The starting design is a 93-residue helical minibinder, modelled with its fourth helix lying across the strands of its target, a CPXCG motif-containing cysteine-rich protein from Pseudomonadota. All structures and binding effects here are computed, not measured.

Target: MSYIKIQCDDCQKVHQIDAKEIDFEQVDSDERQMGAEITYEGNVEIQCDCGKNIEVNHLFWEYPEGVENHKETEVSGGTVVENTL

Starting design: DLEEFLELLDFFAKRLGYFDYKEYEKYKDKFIKIEYYANKILGGNSEAFSKLKKSIFKKIKKIKNGEKISKEEIYSFKRDKYRFKKELKKLLQ

Co-folded model of the target and the binder:
């Protein structure tokens, strides 16, 4: 089970966002030697009880299809504690 | 201008891990054009434009110096290209 844990930069409460909660969309496709390289993006915004907005953006690339080749996570409003996405 | 820039971005992204000094000389006209368009099109409008511009010039500088472009650097360019295209679509609505 994949998830990310983020500590709020203001009040230090830890939030967990499971991969199931992230709506990943195919946002790009590029033809390569072994077939298509597909880019997926998921974006989630949550608001901490203290009022801080926390945003998570996760990109991953599949190449060939079904094989994750690369990934990145960007977080604003918080600090990553643990990321298994 | 924009259409050609987009074509150059795709060309650059596909070959970024393979460029060395010989490839730079072979495709010098394309490198000159992408730098020209980066300056003309990506000037200071948004974070996405700014990041792509920096990414283009940084990668070209490394290629000219004979430095190898890592897998992570290839994907950071692909990310920056995607973010630029996304912002561009938003502006053209």
């Amino acid at each position: 089970m994949s998830y990310i844990k983020i500590q709020c930069d203001d009040c230090q409460k830890v939030h967990q966002i499971d991969a199931k909660e992230i709506d990943f969309e195919q946002v790009d496709s590029d033809e390569r030697q072994m077939g298509a390289e597909i880019t997926y993006e998921g974006n989630v915004e949550i608001q901490c009880d203290c009022g801080k907005n926390i945003e998570v953006n996760h990109l991953f690339w599949e190449y060939p299809e079904g094989v994750e080749n690369h990934k990145e996570t960007e977080v604003s409003g918080g600090t990553v504690v643990e990321n298994t996405l | 201008d924009l259409e050609e820039f987009l074509e150059l971005l795709d060309f650059f992204a596909k070959r970024l891990g393979y460029f060395d000094y010989k490839e730079y000389e072979k495709y010098k006209d394309k490198f000159i054009k992408i730098e020209y368009y980066a300056n003309k099109i990506l000037g200071g409008n948004s974070e996405a434009f700014s990041k792509l511009k920096k990414s283009i010039f940084k990668k070209i500088k490394k290629i000219k110096n004979g430095e190898k472009i890592s897998k992570e650097e290839i994907y950071s360019f692909k990310r920056d290209k995607y973010r630029f295209k996304k912002e561009l679509k938003k502006l053209l609505q």

Along helix 4, Lys78, Arg79, Arg83 and Lys86 form salt bridges with target glutamates, while Tyr75 and Tyr82 rest their rings on the sheet. From helix 1, Lys14 reaches target Asp30. Each design below is built on, and compared with, the best so far, called the working design.

The first mutation, E72K, reverses the charge of a helix 4 glutamate that only grazes target His70. The model reports greatly impaired binding. It finds no reliable binding position, and so faint a contact does not explain the loss.

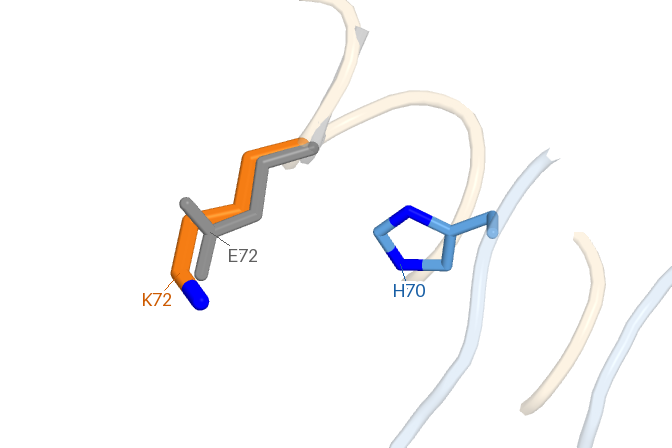
E72K near target His70, overlaid on the earlier pose, with the old side chain gray, the new orange and target residues blue. Each close-up shows one of several predicted models, with close polar atoms joined by dashes; the text counts only contacts that most of the models share.

K78Q and R83D change two helix 4 charges: Lys78 pairs with target Glu37, and Arg83 with target Glu41 and Glu74. Together they seem to diminish predicted affinity sharply. The complex becomes uncertain, plausibly because an acidic surface loses its positive partners.

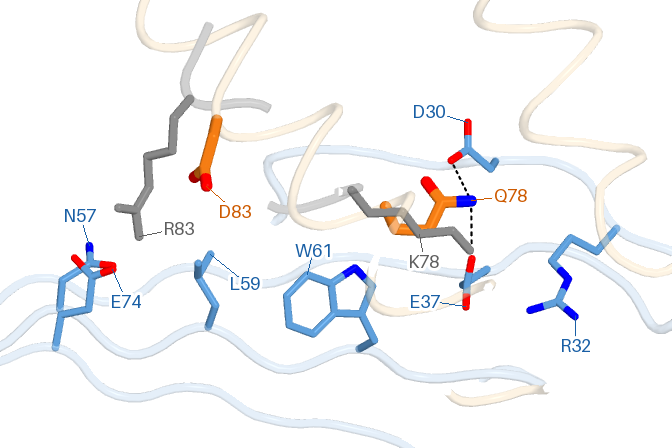
K78Q and R83D with target Glu37, Asn57 and Glu74.

R83Y replaces the same arginine, while F49A trims a helix 3 residue with no lasting target contact. This binder is predicted to engage the target far less tightly than the working design. No dependable pose emerges; lost salt bridges or a loosened fold could be responsible.

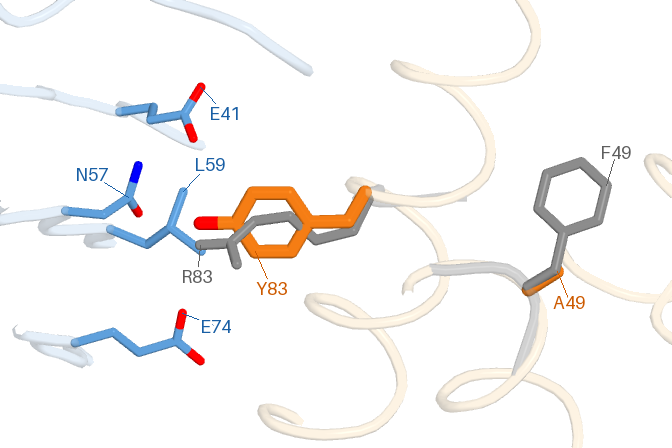
R83Y and F49A overlaid on the earlier pose, with target Glu41, Asn57 and Glu74.

Y27H alters helix 2, off the interface, and K86R swaps the lysine paired with target Glu41. In the model, this variant looks like a better binder, and it becomes the working design. Arg86 keeps the salt bridge, while His27 makes no regular contact. Arginine's broad guanidinium group may hold the carboxylate better, but neither mutation is tested alone.

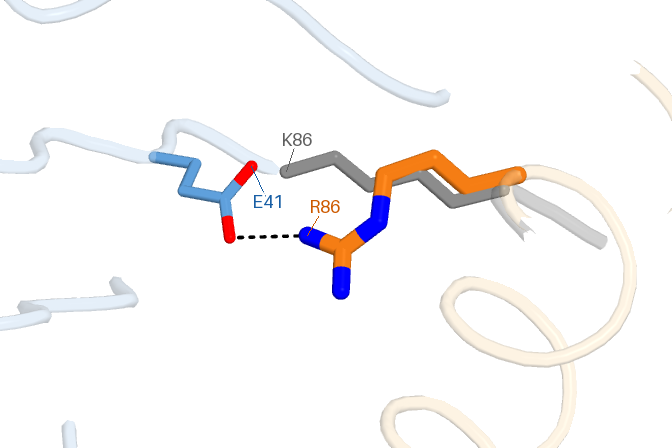
K86R beside target Glu41.

K78M removes the charge facing target Glu37, and Y82V removes a tyrosine that lies against target Val27 and hydrogen-bonds to Glu41. The prediction is severely impaired binding. The binder cannot be placed reliably, perhaps because neither nonpolar replacement can make the old polar bonds.

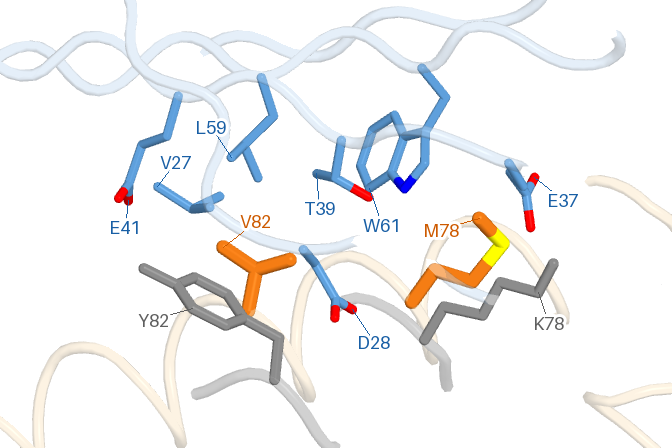
Y82V and K78M with target Val27, Glu37 and Glu41.

Y82W enlarges that ring, and K14R replaces a lysine that now only brushes target Asp30 and Glu31. The pair appears to cut computed affinity steeply. New contacts are unresolved, though tryptophan may fit poorly and lacks tyrosine's hydroxyl.

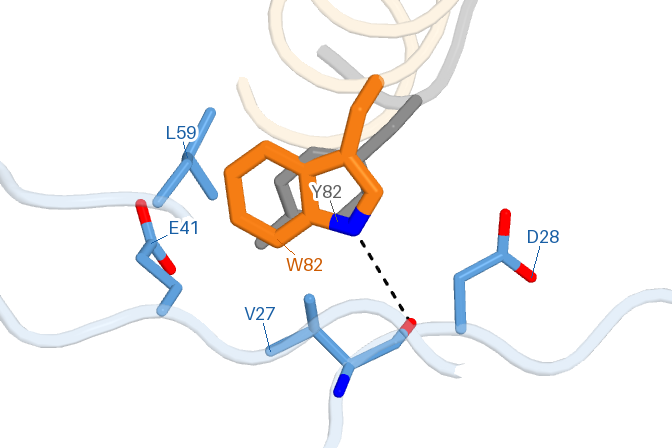
Y82W with target Val27, Glu41 and Leu59.

Y82V again takes the ring from target Val27 and Glu41, now with K85H at a helix 4 position lacking steady contact. This design is expected to bind much less tightly than the working design. Its pose is uncertain, and the recurring loss of binder Tyr82 suggests that this residue matters.

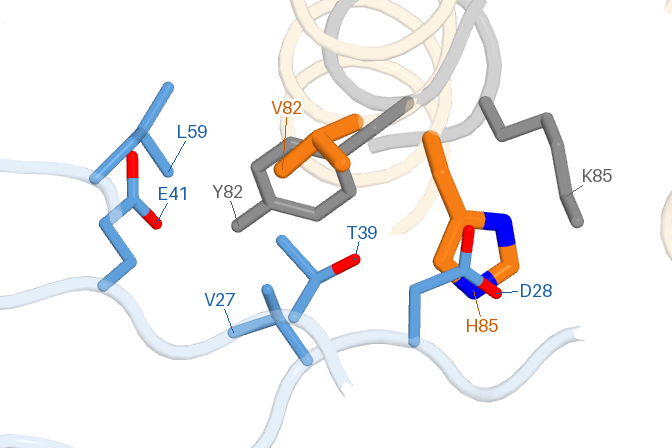
Y82V and K85H with target Val27, Asp28 and Glu41.

K14E reverses the charge skimming target Asp30 and Glu31, and G17D replaces a loop glycine with no regular partner. The variant looks like a better binder in the prediction, and both mutations carry forward. Asp17 forms a salt bridge with target Arg32. Glu14 settles against target Asp30 and Glu31 despite their like charge, hydrogen-bonding to the latter's backbone. Elsewhere, binder Lys78 gains target Asp30 and Trp61 as partners, and binder Lys81 pairs with target Asp28. These gains probably outweigh the repulsion, though the credit cannot be divided.

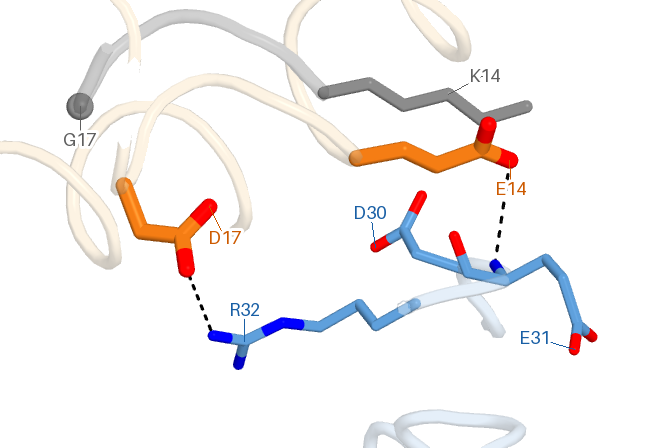
K14E and G17D with target Asp30, Glu31 and Arg32.

A13E changes a helix 1 alanine just within reach of target Asp30, and K78D changes the lysine now bridging target Asp30 and Glu37. Modelled binding is heavily impaired. No trustworthy complex results, likely because both new acids would face acids.

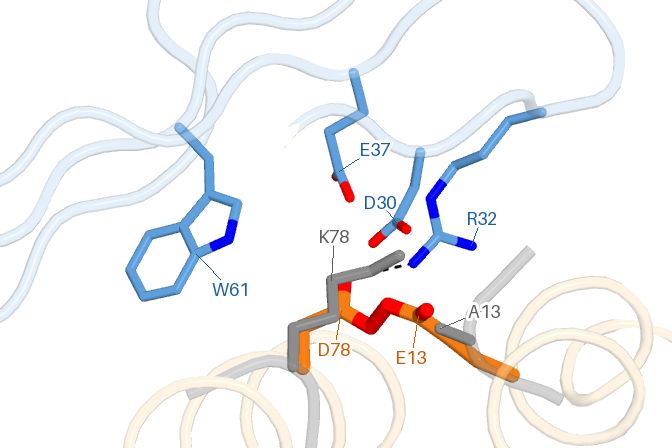
K78D and A13E with target Asp30, Arg32 and Glu37.

K78E reverses that bridging charge, while Y82T removes the ring covering target Val27, Asp28 and Glu41. Predicted affinity seems to fall a long way. The model settles on no clear pose; repulsion and lost packing may both contribute.

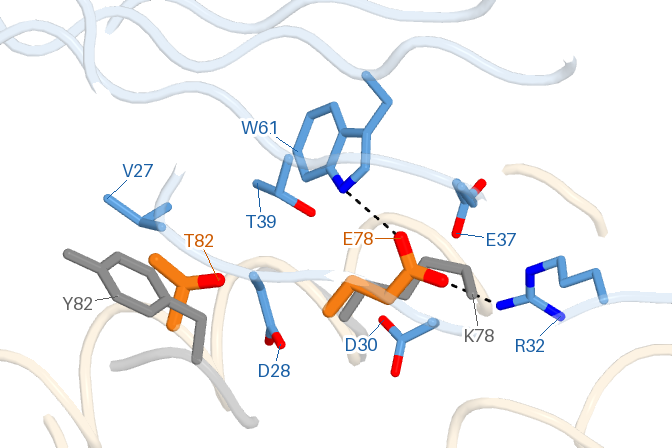
K78E and Y82T with target Val27, Asp30 and Glu37.

K71L replaces a helix 4 lysine hydrogen-bonded to target Asn69, and K78R offers target Asp30 and Glu37 a larger cation. As modelled, this binder holds the target far less tightly than the working design. Arg78 keeps both salt bridges but sits near the positive target Arg32. Leu71 loses contact, and binder Glu14 loses its backbone hydrogen bond. Preserving the charge at position 78 apparently cannot offset these costs.

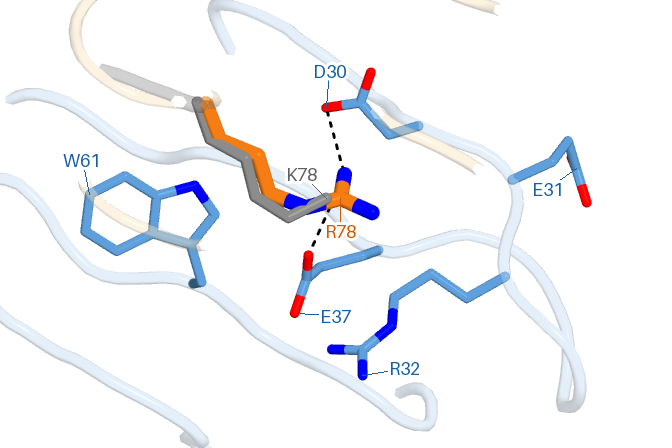
K78R with target Asp30, Arg32 and Glu37.

E14Q neutralizes the glutamate against target Asp30 and Glu31. Y75T shortens a tyrosine that hydrogen-bonds to target Arg32, Glu37 and Asn69 and leans on Trp61 and His70. The computed variant looks like a much worse binder. It has no convincing pose, and threonine is probably too short to span those partners.

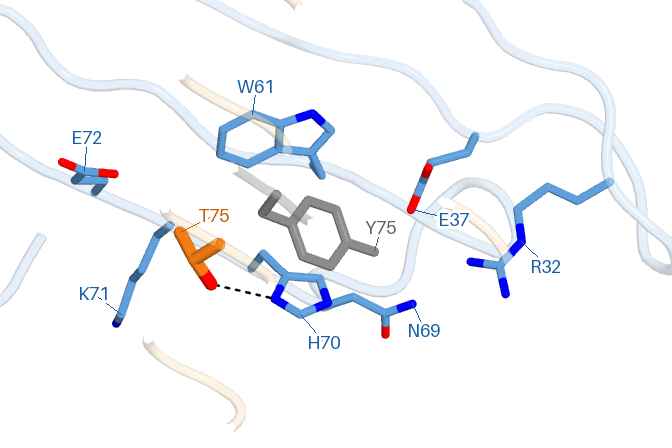
Y75T with target Arg32, Glu37, Trp61 and Asn69.

K78E now comes alone, replacing the link to target Asp30, Glu37 and Trp61. The model returns drastically impaired binding. This single reversal is enough to leave the complex undefined, presumably by turning attraction into repulsion.

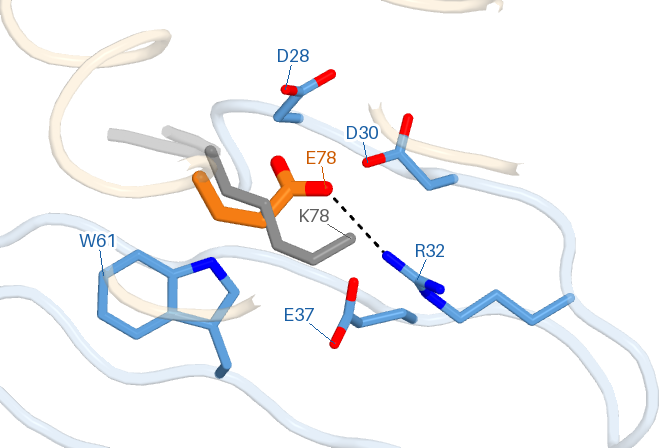
K78E with target Asp30, Glu37 and Trp61.

K71R and Y75W enlarge two binder residues that hydrogen-bond to target Asn69. They seem to diminish expected affinity greatly. No reliable contacts can be read, but these chemically similar replacements may lack the geometry the site needs.

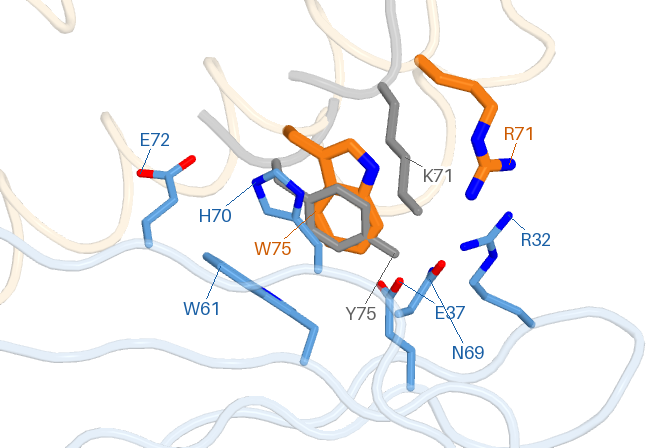
Y75W and K71R with target Glu37, Trp61 and Asn69.

A13Y and E14H put rings on helix 1, where alanine grazes target Asp30 and glutamate bonds to the target Glu31 backbone. This binder is predicted to engage much more weakly than the working design. Its placement is doubtful, possibly because of crowding.

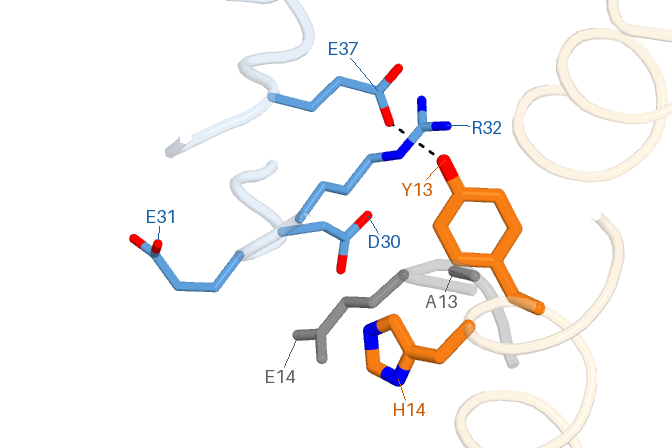
E14H and A13Y with target Asp30, Glu31 and Arg32.

R79E replaces an arginine that lies over target Leu59 and Trp61 and pairs with target Glu72; R83P replaces one bonded to target Asn57 and Glu74. In the model, the variant looks like a far worse binder. No credible arrangement appears. Glutamate likely repels the old partner, and proline may distort helix 4.

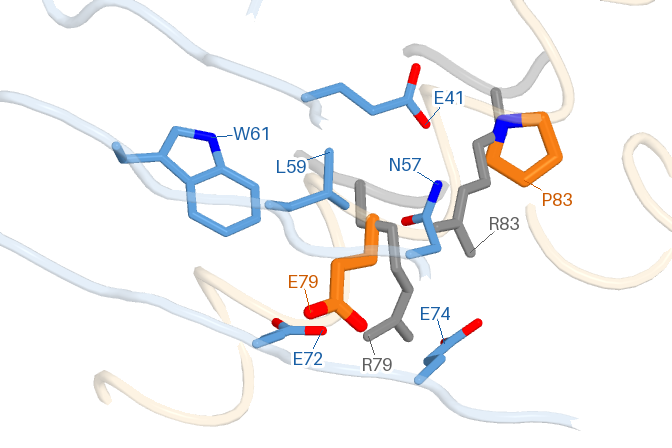
R79E and R83P overlaid on the earlier pose, with target Trp61, Glu72 and Glu74.

Y18A trims a loop tyrosine lightly touching target Gln33, and R86D reverses the charge paired with target Glu41. The model predicts impaired binding, though less severely than for the preceding design. Neither new residue keeps steady contact, and binder Glu14 loses its backbone hydrogen bond. The lost salt bridge may cost less here because it lies toward the helix's end.

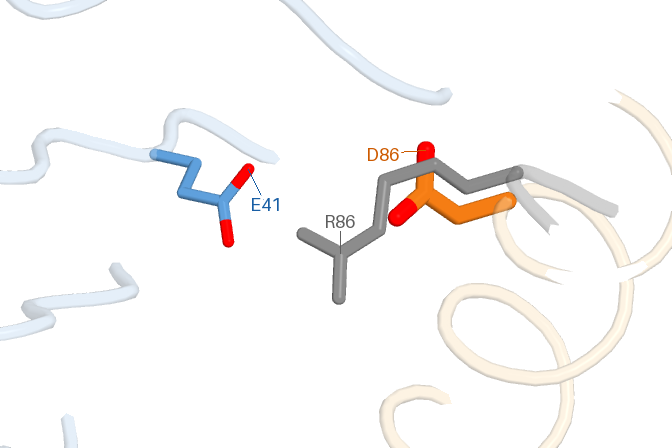
R86D beside target Glu41.

A13S adds a hydroxyl to the alanine at the edge of target Asp30. It seems to enhance predicted affinity and joins the working design. Ser13 hydrogen-bonds to that aspartate, probably fitting because it avoids the charge of glutamate and the bulk of tyrosine.

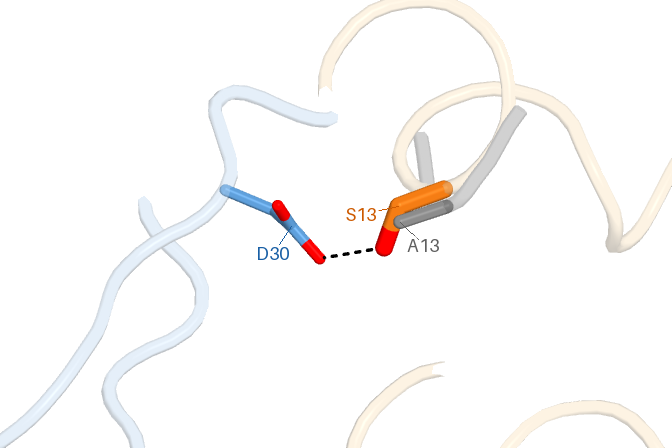
A13S beside target Asp30.

This is the best design overall. It carries A13S, K14E, G17D, Y27H and K86R, and is predicted to bind far better than the start, with a confidently modelled interface.

Final design: DLEEFLELLDFFSERLDYFDYKEYEKHKDKFIKIEYYANKILGGNSEAFSKLKKSIFKKIKKIKNGEKISKEEIYSFKRDKYRFKRELKKLLQ

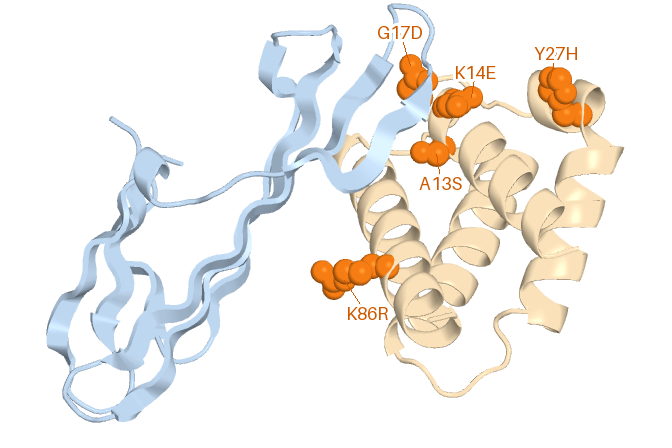
The final complex, with the target pale blue, the binder pale orange and side chains that differ from the start as orange spheres.

Against this target, the predictions favor a helix that presents positive side chains to the acidic strands. Binder Lys78, facing target Asp30 and Glu37, has the most direct support. Binder Arg79, Arg83 and Arg86 meet target Glu72, Glu74 and Glu41 respectively, and binder Lys81 and Lys85 reach target Asp28. Tyrosines at binder positions 75 and 82 combine packing with hydrogen bonding, and Lys71 holds target Asn69, although these three are only ever changed alongside another mutation.

Around helix 1, the predictions favor different chemistry: a small hydrogen-bond donor at position 13, and Glu14 together with Asp17 to engage the target's Glu31 backbone and Arg32. They argue against acids in place of helix 4's positive contacts, lysine at binder position 72 and, on the evidence of paired mutations, bulk at position 13 or either smaller or larger substitutes for the two tyrosines.